# Substitutions in an antibody Fv against nitrogen regulatory protein P-II

The target is nitrogen regulatory protein P-II from Bacillota: MKEVWAVIRMNKVTQTKKALIEKGFNGLTAMKVMGRGHSLRDLDKIPDVEDKHEEREMLLESMLKGGRLIPKRLLLLVVPDEDVQKAVQTIIEVNKEGHSGDGKIFVLPVADAARVRTGDRGEEAI

The starting heavy chain (HC) and light chain (LC), each numbered sequentially, are: VH: DVQLQESGPGLVKPSQSLSLTCTVTGYSITSARDSNWIRQFPGNKLEWMGYINNNGYIAYNPSLKSRISITRDTSKNQFFLQLNSVTTEDTATYYCAIENSSFAYWGQGTLVTVSA VL: DIVLTQSPTIMSVSPGEKVTLTCSASSSVSKYMIYWYQQKPGSSPKVWIYSGSKLASGVPARFSGSGSGTSYSLTISSMEAEDAASYFCLQDGLSTRTFGGGTKLELK

Modelled complex:
Amino acid sequence: MKEVWAVIRMNKVTQTKKALIEKGFNGLTAMKVMGRGHSLRDLDKIPDVEDKHEEREMLLESMLKGGRLIPKRLLLLVVPDEDVQKAVQTIIEVNKEGHSGDGKIFVLPVADAARVRTGDRGEEAI
Amino acid sequence: DVQLQESGPGLVKPSQSLSLTCTVTGYSITSARDSNWIRQFPGNKLEWMGYINNNGYIAYNPSLKSRISITRDTSKNQFFLQLNSVTTEDTATYYCAIENSSFAYWGQGTLVTVSA
Amino acid sequence: DIVLTQSPTIMSVSPGEKVTLTCSASSSVSKYMIYWYQQKPGSSPKVWIYSGSKLASGVPARFSGSGSGTSYSLTISSMEAEDAASYFCLQDGLSTRTFGGGTKLELK
């Protein structure tokens, strides 16, 4: 088993989740995180709606004040070893634009899993 | 043991619909990533027709999109193919297959002939 | 739509010889999304190589897969009689799946 950690742009989250579901993945967890941005392109990737205003303001302050952290999204899923490349490639295909800040994916070993409802262990739990 | 069996009529008239059932034993179709229909033409060329996945999402080959339908009955562990408005060019061996990244299990295939 | 081209349609090889089967894509495909199938007469296709280079269960170590971009190959280091079969490549893309036309590998 492996955990797939994808740090991606906020504006790509919905498309990425959709693509993963279309490829048969489920059990996705998402959380807001802060990561270093190096490009003014990151300003253009934050949506312009009011619920995104705080994140855009933080980005502007960070870039003007010398490289503070910017908002990103962390997607997490645990998959069998044979599915890792399918999950990784699906995330890459949705997020790749050829620019700095397209995101990073980390693949981490998972020693064991347990489903709280049933007590299933290992791959049965995921 | 995991087994897949295609069933349905072996002869279909042009302009009618082709309907096939895949019956799966020994493995749950909701535990498989994808449940696929594939056909093999005379001359051995393979064509992926479509799938229904474990999340219930359905994808079709664009060349068939206007006339194909894939459905499932998870309580019977079965999934189904319907191909409308068939012609003699739809004569092929039809396979069902379930998979988790490595295409683990295929049926034996069933020949469907489209002829007047 | 990505087109996969396999040539030649038929290849005859002597026992013990090295075999290289090719699969060309009309546009770039991730090597991790390339699969190979073996099919013997009267049988359904079997997954032979997945994720471009990983051998399916029970596949002899003389088989290997390689390639990137638009060019992929399946190699048999030393041809054996049981290797005579048809071989198909497949790409598993974001929206669709596409098979190559296949190469029939025959023993001389």

Every structure and binding outcome here comes from prediction, and nothing has been measured.

## The HC loops and LC CDR-L1

What does HC Y57D, in CDR-H2, do to the starting design?

It is predicted to be very harmful. The tyrosine packs against target E22, whereas the aspartate variant cannot be placed on the target with confidence. A likely reason is that a broad packing surface gives way to a negative charge beside a glutamate. The starting design remains the running best.

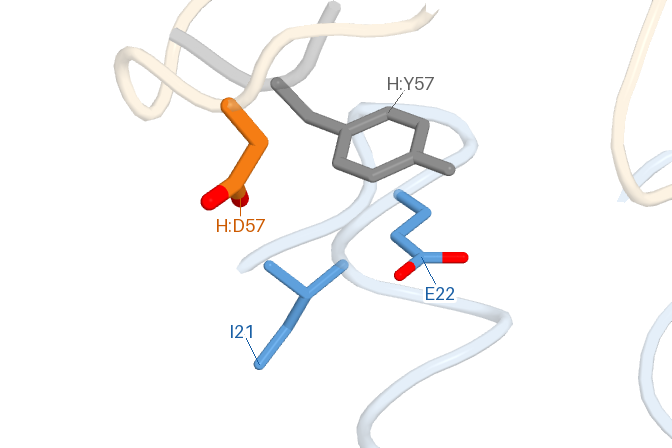
HC Y57D is shown near target I21 and E22, with the old side chain gray, the new one orange and target residues blue. Only one of the repeated predictions is pictured each time, with dashes for its possible hydrogen bonds; the text counts only contacts that most of the models share.

How does HC A104S + LC Y32G, in CDR-H3 and CDR-L1, fare?

The pair ranks about level with the running best and is not kept. HC position 104 has no steady target contact as either alanine or serine. LC Y32 lies against target Q85 and Q89, which the glycine only grazes, and LC M33 loses its packing on target K86. New contacts may compensate, including LC Y50 against target E82 and LC S51 against target Q85.

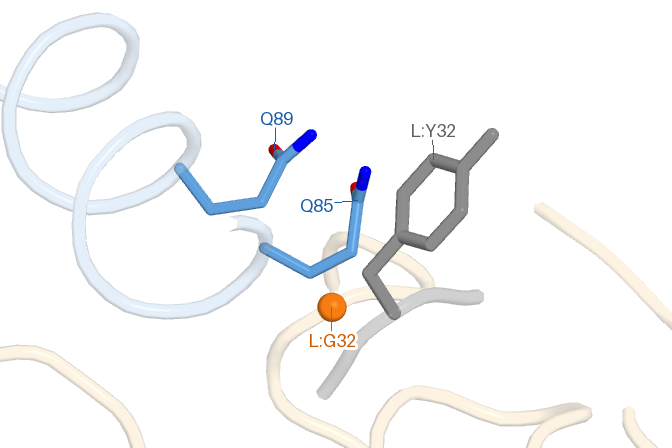
LC Y32G is shown with target Q85 and Q89.

What happens with HC R33S, in CDR-H1?

The design ranks worse, so the arginine stays. It packs along target K23, G24 and F25, hydrogen-bonds to the G24 backbone and forms a salt bridge with target D83. The short, uncharged serine keeps none of this, and the salt bridges from HC D34 and LC D92 to target K86 also disappear. The site appears to need reach and positive charge.

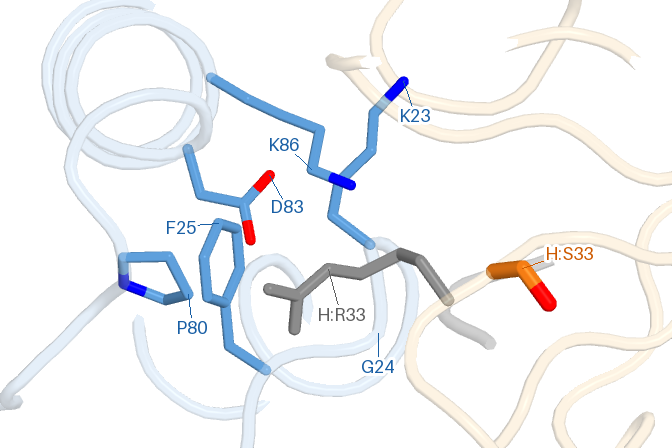
HC R33S is shown with target K23, G24, F25, P80, D83 and K86.

What comes of HC A59K + HC S101T, in CDR-H2 and CDR-H3?

Together they are predicted to be helpful, and both enter the running best. HC A59 has no steady contact, while the lysine just reaches the oppositely charged target E22. HC T101 retains the serine's hydrogen bond to target D83 and packs on target E82 instead of bonding to its backbone.

Nearby, HC S102 gains a hydrogen bond to target E82, and LC Y35 gains one to target K86. HC D34 loses its salt bridge to that lysine, but LC R97 is no longer close to its like charge. Neither substitution is tested alone, so the credit cannot be divided.

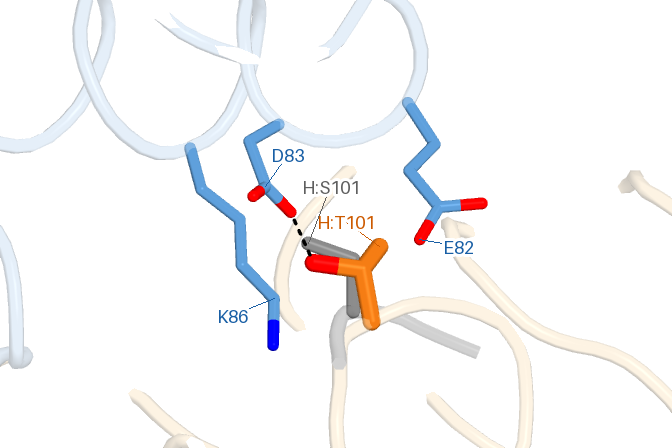
HC S101T is shown with target E82, D83 and K86.

Where does HC S102K, in CDR-H3, leave the design?

It stays at about the same rank, and the serine is retained. A hydrogen bond to target E82 is exchanged for packing against that residue. Lysine could in principle pair with the glutamate, but no salt bridge appears in the model.

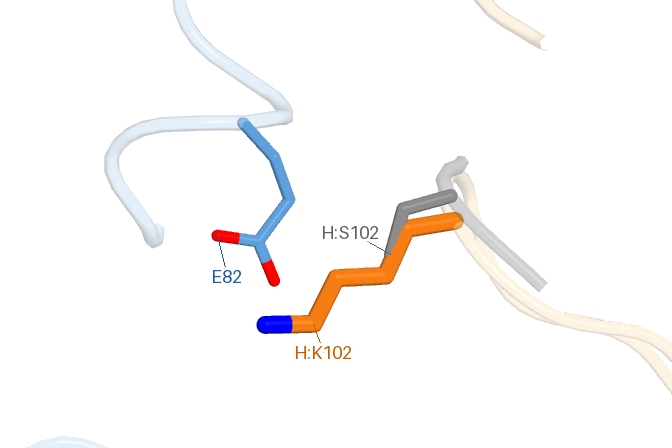
HC S102K is shown beside target E82.

What is the effect of HC R33K + HC S102N?

The combination is predicted to be harmless, though it is not adopted. HC K33 preserves the arginine's salt bridge to target D83, bonds to the target G24 backbone and packs on target F25 rather than K23 and G24. HC N102 rests against target E82 without the serine's hydrogen bond, again suggesting that this bond is dispensable.

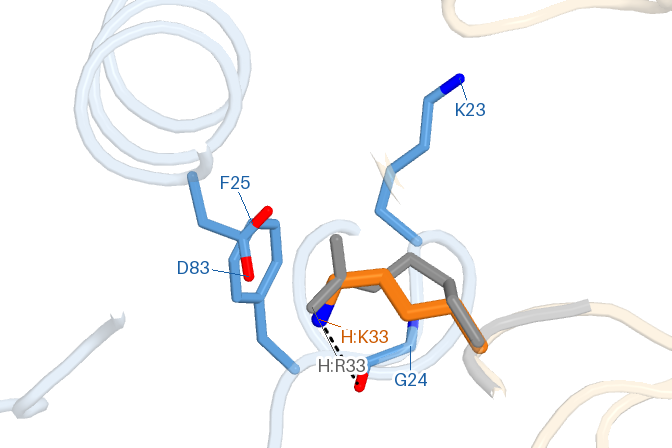
HC R33K is shown with target K23, G24, F25 and D83.

## CDR-H1, CDR-H2 and the LC loops

How does the design respond to HC Y57N + LC D92Y, the latter in CDR-L3?

It ranks far worse, with no reliable pose, and both are discarded. In the running best, HC Y57 packs on target E22 and LC D92 forms salt bridges with target K23 and K86. Asparagine offers less nonpolar surface, and tyrosine cannot balance those lysines' charges. Either change, or both, could be responsible.

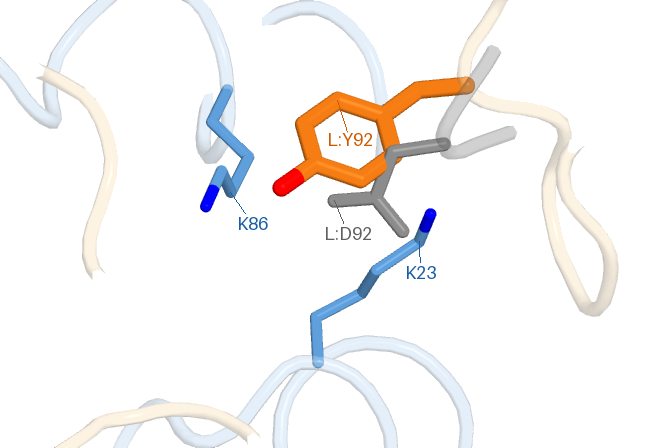
LC D92Y is shown with target K23 and K86.

What does HC R33K do by itself?

Its predicted effect is neutral, so the running best stands. The lysine gives up packing on target K23 and G24, but bonds to the G24 backbone and holds the salt bridge to target D83. Set beside the serine result, this suggests that either long, positive side chain will serve.

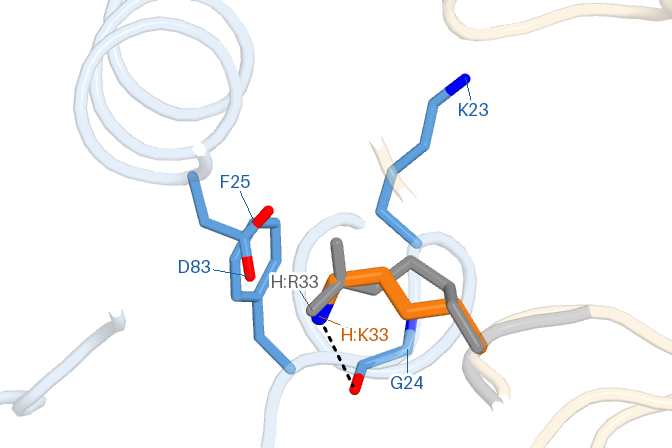
HC R33K is shown among target K23, G24, F25 and D83.

What follows from HC Y57N + LC M33E + LC L94K, spanning CDR-H2, CDR-L1 and CDR-L3?

This set is predicted to be strongly harmful and is dropped. HC N57 only brushes target I21 and E22, where the tyrosine packed on E22. LC E33 trades methionine's packing on target K86 for a position near the like charge of target E93. LC K94 loses leucine's packing on E93 and skims target K23, another like charge.

LC S30 and Y32 also lose contacts with target Q89. Lost packing and repulsion are both plausible causes, and no single substitution can be blamed.

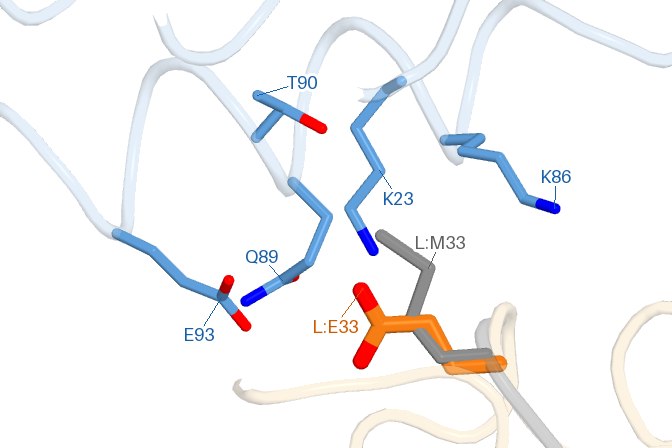
LC M33E is shown with target K23, K86, Q89, T90 and E93.

## CDR-H2 and CDR-H3

How does HC N53Q + HC T101K + HC S102K turn out?

The variant ranks much worse and has no dependable pose, so none of it is kept. In the running best, HC N53 bonds to the backbone of target I21 and E22, HC T101 to target D83, and HC S102 to target E82. Longer side chains may not fit these close contacts, even with charges that complement the target. Since HC S102K alone is harmless in the predictions, suspicion falls on the other substitutions or on the combination.

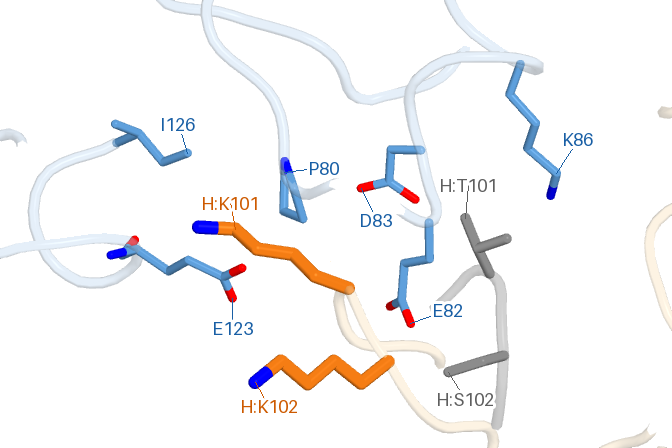
HC T101K + HC S102K, laid onto the earlier design's pose, is shown with target P80, E82, D83, K86, E123 and I126.

What about HC N54L, in CDR-H2?

The ranking hardly moves, and the asparagine stays. It packs on target G24 and bonds to its backbone, while leucine, with no polar group on its side chain, only grazes target G24 and N26. LC L94 gains packing on target K23, which may offset the loss.

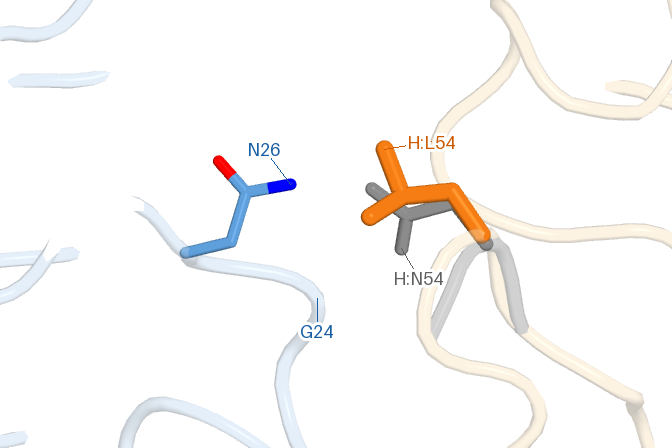
HC N54L is shown with target G24 and N26.

What results from HC Y51K + HC S102T, in CDR-H2 and CDR-H3?

They are predicted to be harmless but bring no gain, leaving the running best unchanged. HC K51 makes the same hydrogen bond to the target E22 backbone as the tyrosine, so a donor with enough reach may be all that is needed. HC T102 packs on target E82 in place of the serine's hydrogen bond.

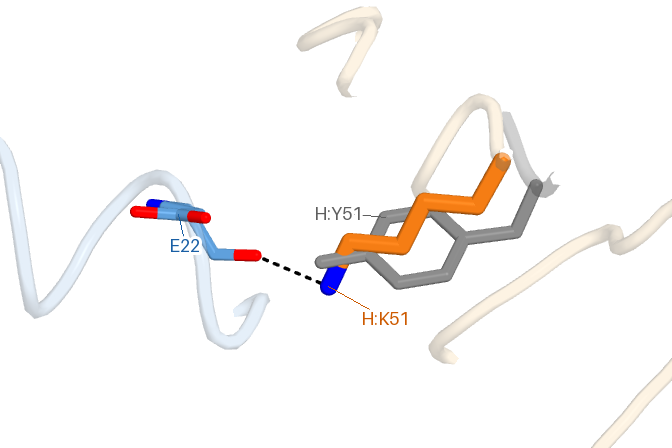
HC Y51K is shown beside target E22.

## The LC loops, CDR-H1 and CDR-H2

How does LC Y32R + LC G93K + LC L94F, in CDR-L1 and CDR-L3, compare with the running best?

It ranks far worse, yields no trustworthy pose and is set aside. Beforehand, LC Y32 packs on target Q85 and Q89, LC L94 packs on target E93, and the LC G93 backbone bonds to target K23. The variant adds positive charge near a surface bearing target K23 and K86, and adds bulk in CDR-L3. Repulsion or crowding could explain the result, but without a pose both are conjecture.

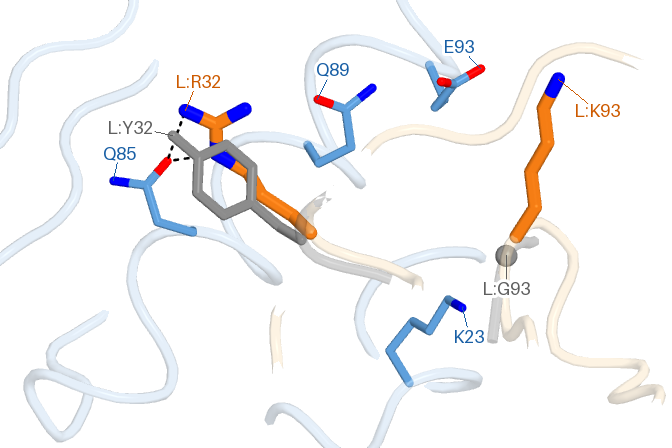
LC Y32R + LC G93K is shown with target K23, Q85, Q89 and E93.

What does HC R33Q + HC Y57F + LC S30G, the last in CDR-L1, produce?

The prediction is a harmful change, which is not carried forward. HC Q33 has no steady contact, losing the arginine's packing and its salt bridge to target D83. HC F57 still packs on target E22. LC G30 gives up the serine's hydrogen bond and packing with target Q89, and LC Y35 and D92 lose their bonds to target K86. The resemblance to HC R33S points to the missing positive charge, although this trial does not isolate it.

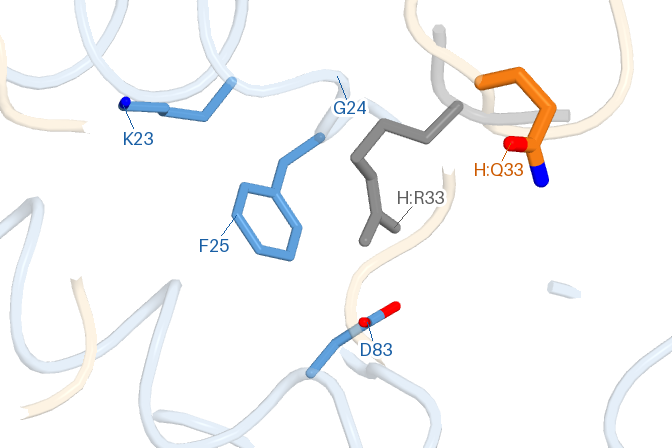
HC R33Q is shown with target K23, G24, F25 and D83.

What happens with HC R33K + HC D34F + HC Y57V?

The design ranks better and becomes the running best. HC K33 maintains the salt bridge to target D83. HC D34 has no steady contact by this stage, whereas phenylalanine packs on target K23, whose long hydrocarbon stem can suit a ring. HC V57 packs on target E22 as the tyrosine did, now joined by HC K59.

Because HC R33K alone is neutral, the gain probably involves the other substitutions, whose shares are unknown. The valine also suggests that HC position 57 needs nonpolar contact more than an aromatic ring.

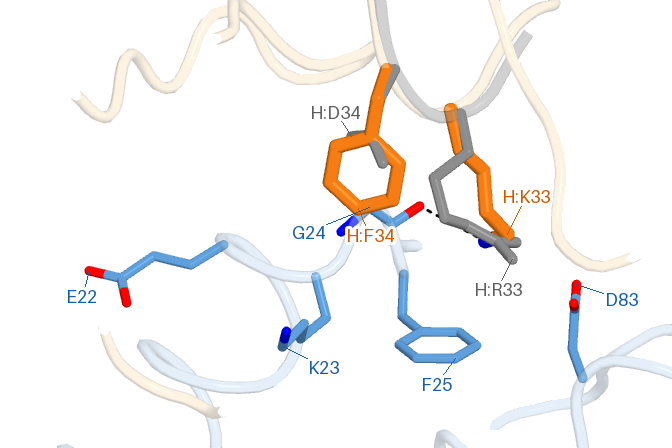
HC R33K + HC D34F is shown with target E22, K23, G24, F25 and D83.

What is the effect of LC M33W, in CDR-L1?

It is predicted to be helpful and is kept. The methionine packs on target K86 and Q89. Tryptophan extends that packing to target K23 and E93 and hydrogen-bonds to E93, probably through its ring NH. LC L94 shifts from target E93 to K23. LC D92 loses its salt bridge to target K23, and LC R97 comes near that lysine's like charge, but the broad ring's contacts seem to outweigh these costs.

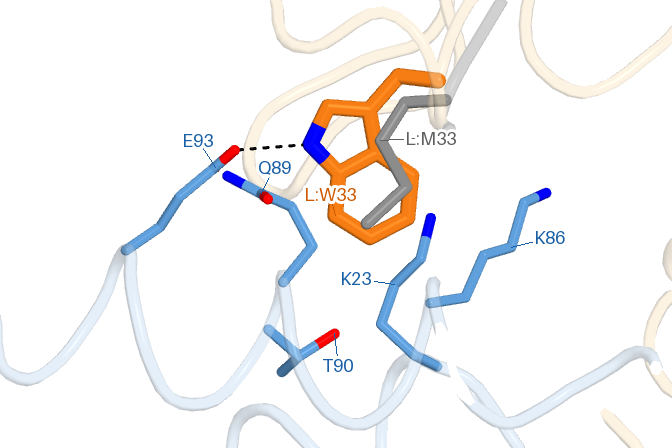
LC M33W is shown with target K23, K86, Q89, T90 and E93.

## The whole interface

Which design is best overall?

It carries HC R33K + HC D34F + HC Y57V + HC A59K + HC S101T + LC M33W. It ranks far better than the start, and its predicted interface is confident.

Its sequences are: VH: DVQLQESGPGLVKPSQSLSLTCTVTGYSITSAKFSNWIRQFPGNKLEWMGYINNNGVIKYNPSLKSRISITRDTSKNQFFLQLNSVTTEDTATYYCAIENTSFAYWGQGTLVTVSA VL: DIVLTQSPTIMSVSPGEKVTLTCSASSSVSKYWIYWYQQKPGSSPKVWIYSGSKLASGVPARFSGSGSGTSYSLTISSMEAEDAASYFCLQDGLSTRTFGGGTKLELK

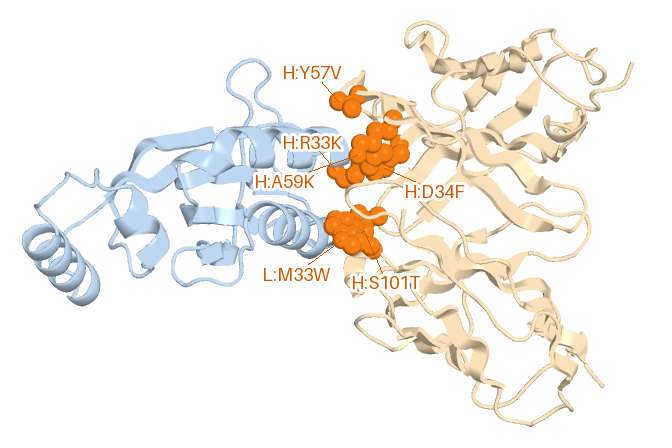
The final complex is shown with the target pale blue, the binder pale orange and the side chains that differ from the start as orange spheres.

What does this target want from a binder?

Around target I21 to N26, the predictions favor hydrogen bonds to the backbone, supplied by HC K33, Y51, N53, N54 and N55. At target E22 they favor nonpolar packing from HC position 57, and the final design adds a salt bridge from HC K59. Target D83 is best served by lysine or arginine at HC position 33, with a small hydroxyl side chain at HC position 101.

Across target K23, K86, Q89 and E93, the predictions favor tryptophan at LC position 33. The best design also places HC F34 against target K23 and keeps LC D92 paired with target K86. HC position 102 is tolerant, and HC positions 51 and 54 and LC position 32 also allow some change.

The predictions argue against aspartate at HC position 57 and against losing the positive charge at HC position 33. Evidence from combined substitutions adds weaker warnings against asparagine at HC position 57, longer side chains at HC positions 53 and 101, removing LC D92, and placing LC charges beside like charges on the target.